User: The target is an IS200/IS605 family transposase from Bacteroidota, possibly just one domain of it.

Target sequence: MANTYTQIHIQIVVAVKYRQALILPEWKERLHQYITGIVQNHKHKMLAINSMPDHLHFFFGMRPHQSISDLMRIVSGDSSEWINQQSLTPRHFNWLGGYGAFSYRKSSVPTMINYILNQEKHHQKKTFLTEYRELLEEFEIEYNEQYIFKLPE

Starting minibinder: RSIDDASVDQLAELMRLMNSSADEKLERLLENGEDEPVMVFGFRPDYVESVRQGKDIEEAKQYLKTAEEYLEENDPELFEEFMEIVNR

Structure prediction before any mutation:
């Protein structure tokens, strides 16, 4: 049976509660793999994931069978429980309750993957609220600057 | 009136409004096969309830102020609904 698939391309930004820098370099890749498993077990397609000590970005192809609210309830709940069960942090880990979600054109997918994978270069030790406001401002500017970056020099 | 003056019930109602709008916008993109960029804000349901019970109020207000600034510039219809709750 042939199916026509419709999906949208979504970046999620979520921060650690109290903006604590609890996502440490020595285990963050395990967290990324765990979240990737959740997203793909729910039949979405993970495209990129990265984190700073106090927040995480992931970018995925979202399919229509599930709302963003429901997916985020599952991702946030299961990943925080996993972190705490693994005793990866010196304090109880929790996510901030709010998150941002940004949809992108399919043509922007390669650029957004690169942006997410290079987060360390841009946002060392920024607070979530600072980065969240910058994403609000950069959303429209980023498209224009992406065209500039594609030109050879 | 401002978000700083909002009751916990108003804060929770604003957060639920944002969740409903987020779900609706993304569902509409999928239904229509549209590829235009949108930005939405969401809140976990347990966080919404904890704010209604009086926890994390200042954090929730900061989130909602950021959303307010964005909506004023980018989604005037939702901004009007948002401010109706704030000004209640």
């Amino acid at each position: 049976m042939a199916n026509t698939y419709t999906q949208i391309h979504i970046q999620i930004v979520v921060a650690v509660k109290y903006r604590q820098a609890l996502i440490l370099p020595e285990w963050k890749e395990r967290l990324h793999q765990y979240i990737t498993g959740i997203v793909q077990n729910h039949k979405h397609k993970m495209l990129a994931i990265n984190s700073m000590p106090d927040h995480l970005h992931f970018f995925f192809g979202m399919r229509p069978h599930q709302s963003i609210s429901d997916l985020m309830r599952i991702v946030s709940g299961d990943s925080s429980e996993w972190i705490n069960q693994q005793s990866l942090t010196p304090r109880h880990f929790n996510w901030l309750g709010g998150y941002g979600a940004f949809s992108y054109r399919k043509s922007s997918v390669p650029t957004m993957i690169n942006y997410i994978l290079n987060q360390e270069k841009h946002h060392q030790k920024k607070t979530f609220l600072t980065e969240y406001r910058e994403l609000l401002e950069e959303f429209e500017i980023e498209y224009n600057e992406q065209y500039i970056f594609k030109l050879p020099e | 009136r401002s978000i700083d003056d909002a009751s916990v019930d108003q804060l929770a109602e604003l957060m639920r409004l944002m969740n409903s709008s987020a779900d609706e916008k993304l569902e509409r993109l999928l239904e229509n096969g549209e590829d235009e960029p949108v930005m939405v804000f969401g809140f976990r349901p347990d966080y919404v309830e904890s704010v209604r019970q009086g926890k994390d109020i200042e954090e929730a207000k900061q989130y909602l102020k950021t959303a307010e600034e964005y909506l004023e510039e980018n989604d005037p219809e939702l901004f009007e609904e948002f401010m109706e709750i704030v000004n209640r």

Reply: Every structure and effect here comes from comparing computer predictions, and none is measured.

User: What does Y47R+E59N do to the binder?

Reply: It is predicted to destabilize the complex greatly. R47 keeps the tyrosine's contact with target G97 and hydrogen-bonds to N94, but brings a positive charge near target K17. N59 still rests on target L96, while binder R44 loses its bond to the target W95 backbone. Adding a cation and removing an acid near a lysine may be costly, though the edits aren't tested separately.

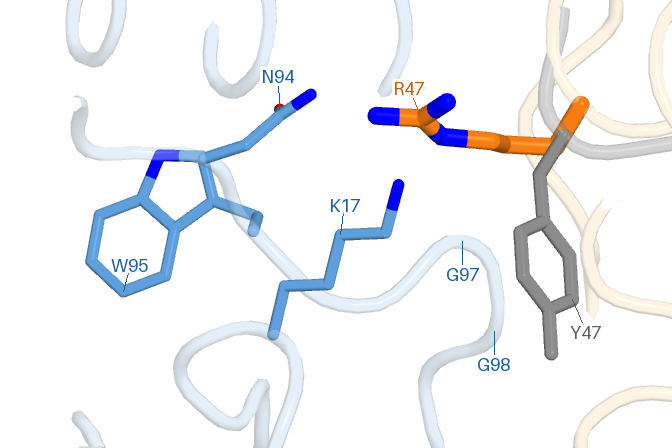
Y47R near target K17, N94 and G97, with the old side chain gray, the new one orange and target residues blue. These views use one predicted model apiece and draw its polar contacts as dashes; the description keeps to bonds found in a majority of the models.

User: And L29F+Y47W?

Reply: This mutant is predicted to destabilize the complex. F29 meets target I8 as leucine does, and W47 extends from target G97 to G98. Elsewhere, binder D23 loses its hydrogen bonds to target S69, so the larger rings may shift the first helix.

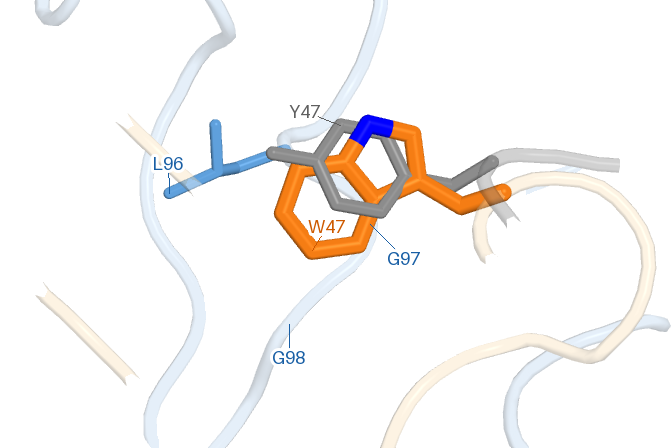
Y47W beside target L96, G97 and G98.

User: What about L29Y alone?

Reply: Destabilization of the complex is predicted. L29 sits against target I8, whereas tyrosine only grazes Q7. Binder L26 also leaves I8, and D23 again loses its bonds to target S69. Both mutants with a ring at 29 lose those bonds, suggesting that the bulk unsettles this helix.

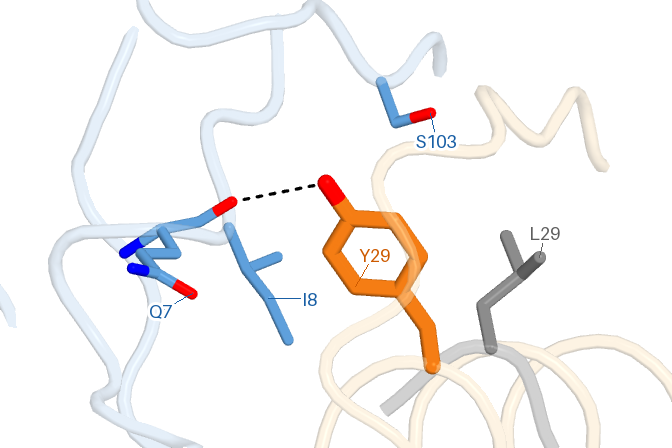
L29Y with target Q7, I8 and S103.

User: How does D23N+Y63V fare?

Reply: It is predicted to stabilize the complex and becomes the best design so far. The contacts don't readily explain why. N23 gives up the aspartate's hydrogen bonds to target S69, and V63, in the third helix, trades the tyrosine's packing on target L96 and G98 for a faint touch on F149. Binder R44 does gain contact with target M72 and R73, but neither edit can be credited alone.

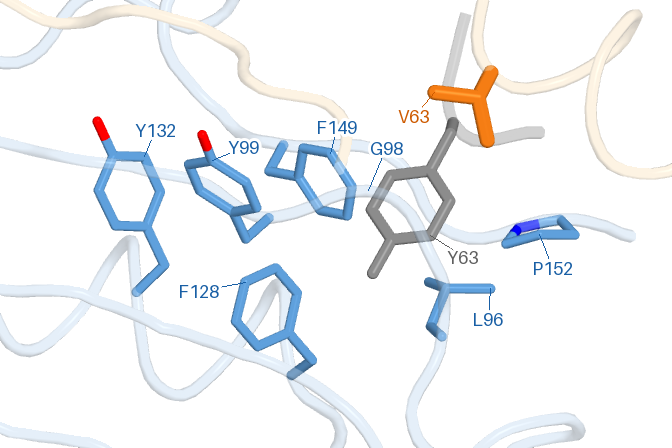
Y63V among target L96, G98, Y99 and F149.

User: With those edits carried forward, what does L29N+L30Q do?

Reply: The prediction is a strongly destabilized complex, with a different binding pose. L30 lies against target I8 and P64, with L29 at the edge of that patch. In the mutant, Q30 meets target Y147 instead and N29 has no lasting partner. Polar amides are probably poor substitutes on this hydrophobic helix face.

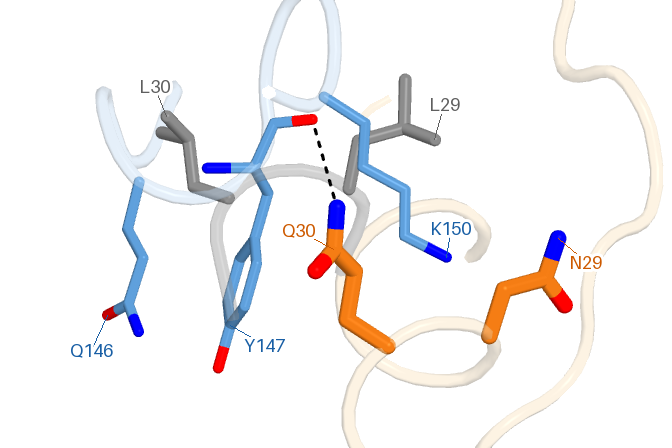
L29N+L30Q near target Q146, Y147 and K150, with the old binder laid onto the new pose.

User: What happens with E34D+Y47H?

Reply: The pair is predicted to destabilize the complex sharply. Loop residue 34 moves from brushing target I8 to brushing R105 and K106. H47 stays on target G97 and adds a hydrogen bond to the G98 backbone. These modest changes don't account for so large a loss.

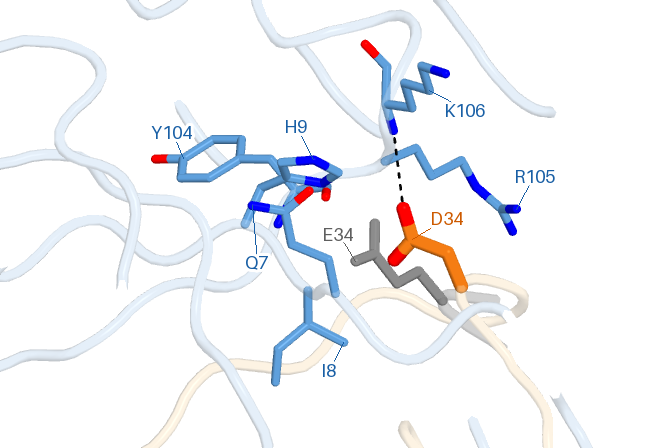
E34D near target I8, R105 and K106.

User: And P45Q+E59M?

Reply: A large destabilization is predicted, and the complex has no reliable arrangement. P45, in the second helix, normally fits against target S69 and R73, while E59 forms a salt bridge with target K17 and touches L96. Methionine cannot make that bridge and glutamine lacks proline's rigidity, so either edit could be responsible.

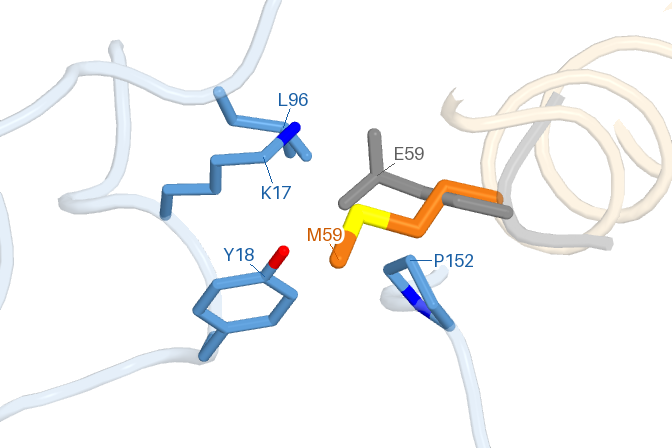
E59M near target K17, L96 and P152, with the mutant laid onto the earlier design's pose.

User: What does L29D do?

Reply: It is predicted to destabilize the complex severely. The binder adopts another pose, where D29 has no consistent target contact. Since L29 only skims target I8 and S103 in the best design so far, its value may lie partly in supporting the binder's own hydrophobic packing, which a carboxylate would disrupt.

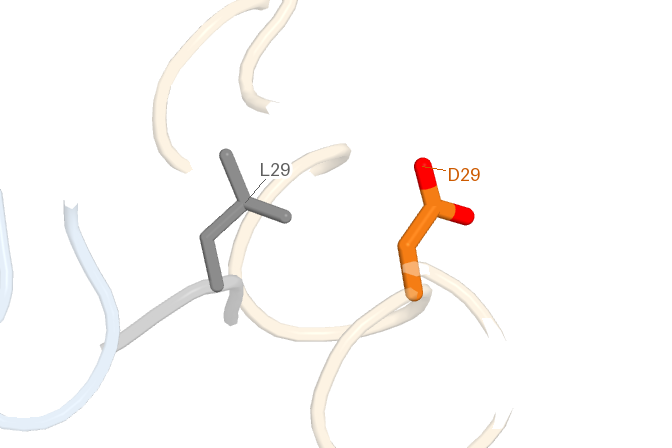
L29D, with the old binder laid onto the new pose and no target residue close enough to draw.

User: How about E36W+R44L?

Reply: This mutant is predicted to destabilize the complex heavily, leaving its placement uncertain. E36 has only a light contact with target S103, but loop residue R44 lies along target M72, R73 and S76 and hydrogen-bonds to the L96 and G97 backbone. Leucine may suit that partly polar site badly, although the tryptophan could also be at fault.

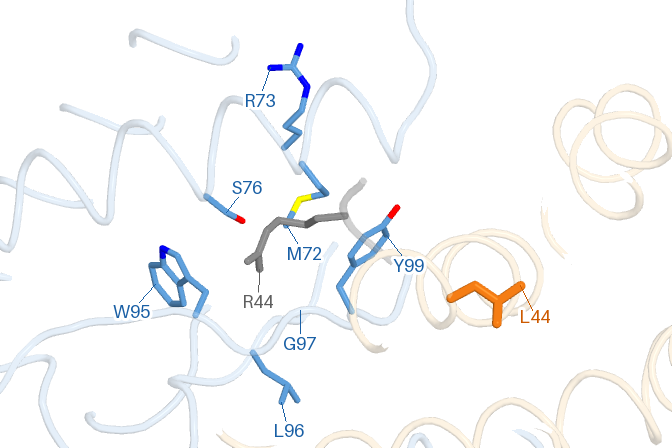
R44L near target M72, R73, S76 and G97, with the mutant laid onto the earlier design's pose.

User: What is the effect of Y70R?

Reply: The edit is predicted to destabilize the complex. Y70, in the third helix, packs against target Y147, while arginine goes to target L136 and forms a salt bridge with E140. An exposed ion pair apparently doesn't make up for the aromatic contact.

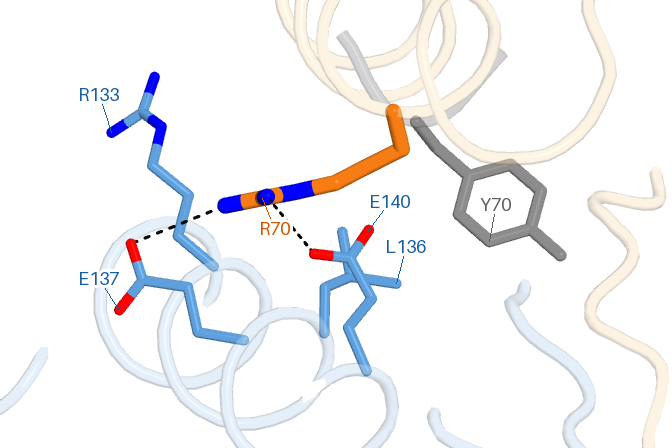
Y70R near target L136 and E140, with the old binder laid onto the new pose.

User: And L30I+T66G?

Reply: Together they are predicted to destabilize the complex substantially. I30 keeps the contacts with target I8 and P64 and adds T4, while G66 loses the threonine's contact with target K150. Both edits fall in helices, where glycine is especially unfavorable, so a weakened binder fold is one possible cause.

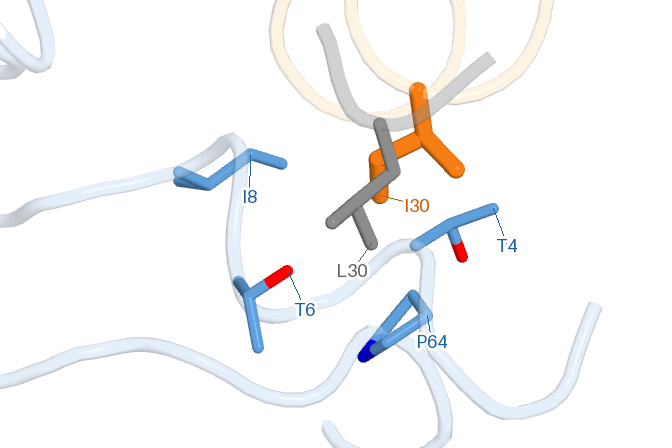
L30I with target T4, T6, I8 and P64.

User: What about L30F+E34D?

Reply: The complex is predicted to be much less stable, and the binder docks differently. F30 leaves target I8 and P64 for I148, and D34 ends up loosely beside target L96 and G97. The ring may be too large for the leucine's site, but E34D also appears in an earlier destabilizing pair, so the cause is unresolved.

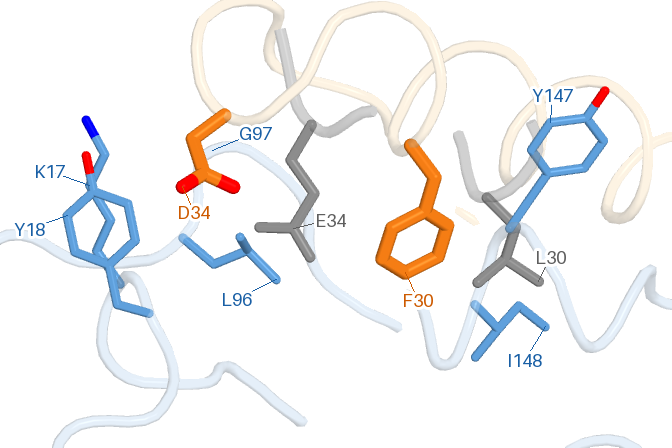
L30F+E34D near target L96, G97 and I148, with the old binder laid onto the new pose.

User: What does N19F do?

Reply: It is predicted to destabilize the complex drastically, with no dependable pose. N19, in the first helix, makes only glancing contact with target S69 and Y99. Phenylalanine might crowd that spot, but such light contacts offer little explanation.

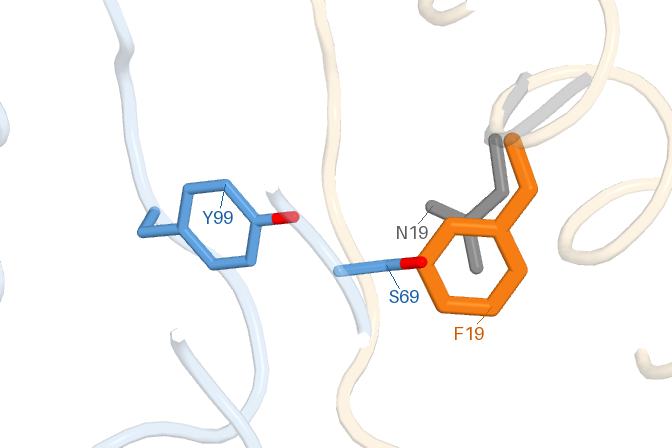
N19F near target S69 and Y99, with the mutant laid onto the earlier design's pose.

User: How does F41Y+N74S compare?

Reply: Strong destabilization of the complex is predicted, and the binder's position becomes unclear. F41, on the binder's strand, packs against target F149, whereas N74 just reaches target Q146 and Y147. An added hydroxyl could be awkward in a nonpolar site, though the pair doesn't isolate it.

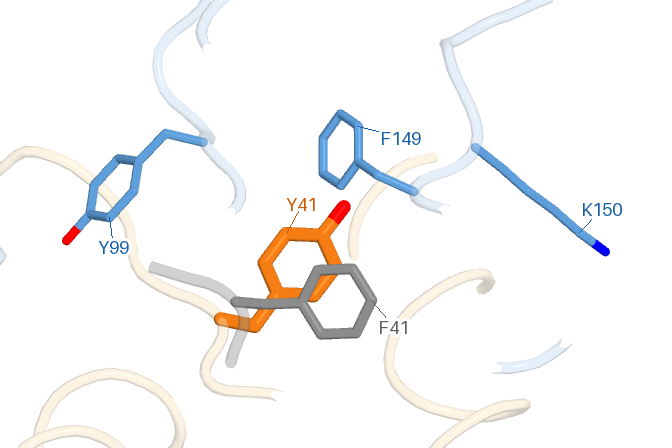
F41Y near target Y99, F149 and K150, with the mutant laid onto the earlier design's pose.

User: And M39F?

Reply: This edit is predicted to stabilize the complex, giving a new best design so far. On the binder's strand, M39 contacts target F102, Y147 and I148. Phenylalanine keeps F102 and Y147 and reaches G100 in place of I148, while binder E59 adds packing with target K17. A flat ring plausibly fits well over a glycine and between aromatic neighbors.

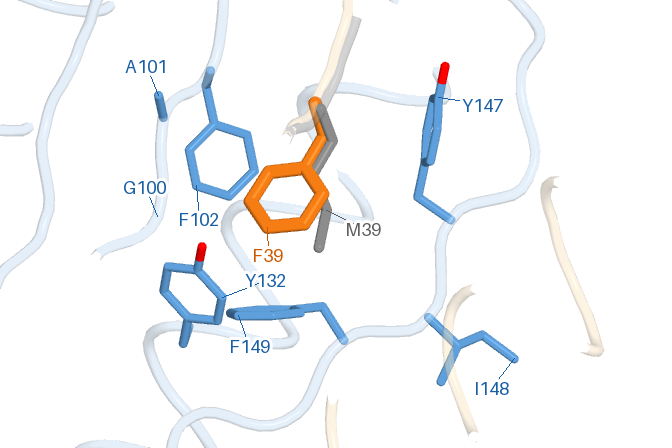
M39F among target G100, F102, Y147 and I148.

User: With F39 in place, what does F41I do?

Reply: It is predicted to destabilize the complex considerably. Position 41 moves from target F149 to Y132. Binder F39 also loses target G100, E36 its hydrogen bond to target S103, and E59 its salt bridge to target K17. Such scattered losses suggest that the phenylalanine helps seat the whole binder.

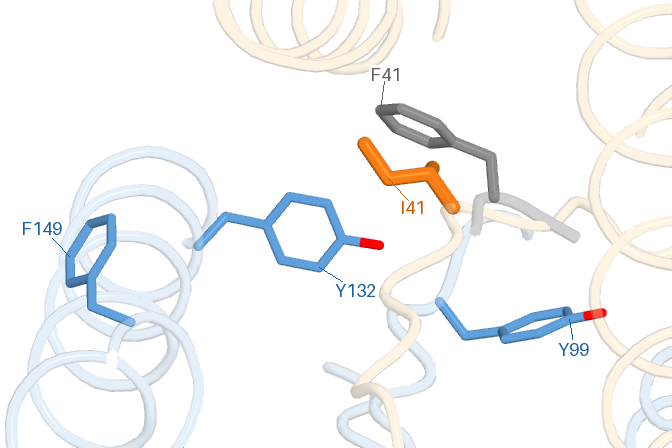
F41I with target Y99, Y132 and F149.

User: What about R44H+V63L?

Reply: The pair is predicted to stabilize the complex, so both edits join the best design so far. H44 keeps the backbone bonds to target L96 and G97, lets go of M72 and R73, packs on Y99 and hydrogen-bonds to S76. Position 63 shifts from target L96 to G97, and binder N23 now bonds to target S69, though F43 loses target G98. A compact polar ring may suit site 44, but the leucine could share the credit.

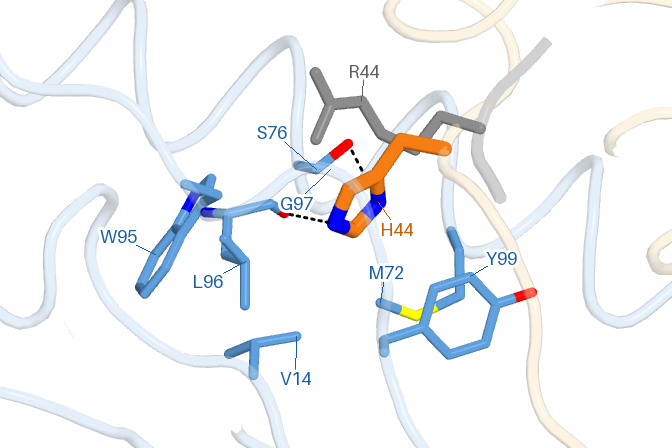
R44H with target S76, L96, G97 and Y99.

User: And F41L+Y70F?

Reply: This mutant is predicted to destabilize the complex badly and yields no trustworthy pose. In the best design so far, F41 lies on target G98 and Y99, while Y70 has no persistent target contact. That points toward the lost ring at 41, in line with F41I, without excluding an effect of Y70F.

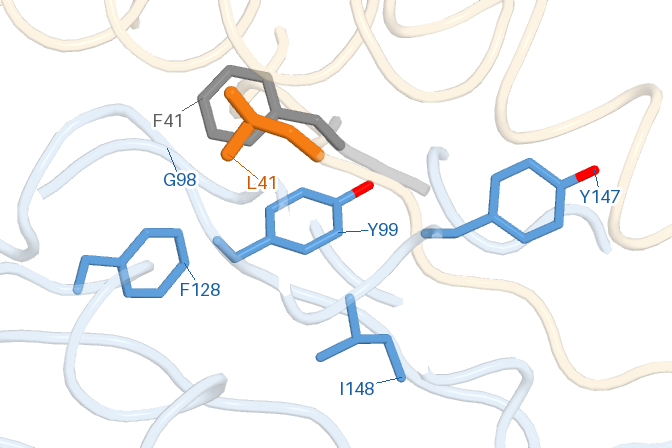
F41L near target G98, Y99 and F128, with the mutant laid onto the earlier design's pose.

User: Which design is best overall, and what does this target want?

Reply: The best carries D23N+M39F+R44H+Y63L. Its complex is predicted to be far more stable than the starting one, with a confidently modelled interface.

Final sequence: RSIDDASVDQLAELMRLMNSSANEKLERLLENGEDEPVFVFGFHPDYVESVRQGKDIEEAKQLLKTAEEYLEENDPELFEEFMEIVNR

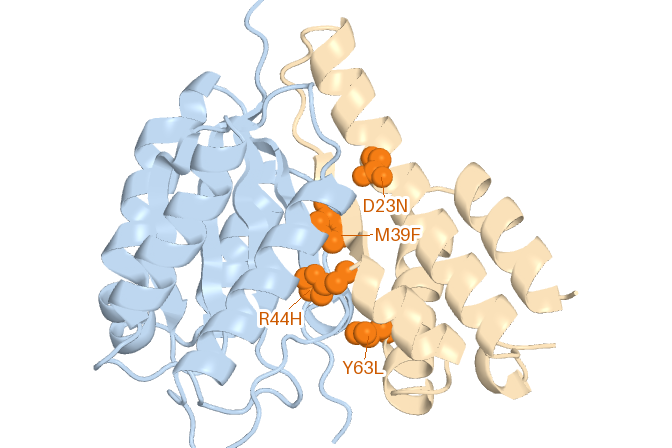
The final complex, with the target pale blue, the binder pale orange and side chains that differ from the start as orange spheres.

The predictions favor a binder strand that extends the target's sheet, with V38, V40 and G42 pairing with the backbones of target S103, A101 and Y99. On that strand they favor phenylalanine at 39, against target G100 and F102, and at 41, against G98 and Y99. Just beyond it, histidine at 44 bonds to target S76, a choice tested only together with leucine at 63.

In the first helix, the favored design places L26, L29 and L30 around target I8, with polar N23 bonding to target S69. It also keeps P45 by target S69 and R73, Y47 on target G97, and the acids D56 and E59 beside target K17.

The predictions disfavor tyrosine or aspartate at 29, phenylalanine at 19, isoleucine at 41 and arginine at 70. Paired edits suggest, less certainly, avoiding replacements of L30, positive charge near target K17 and glycine within the third helix.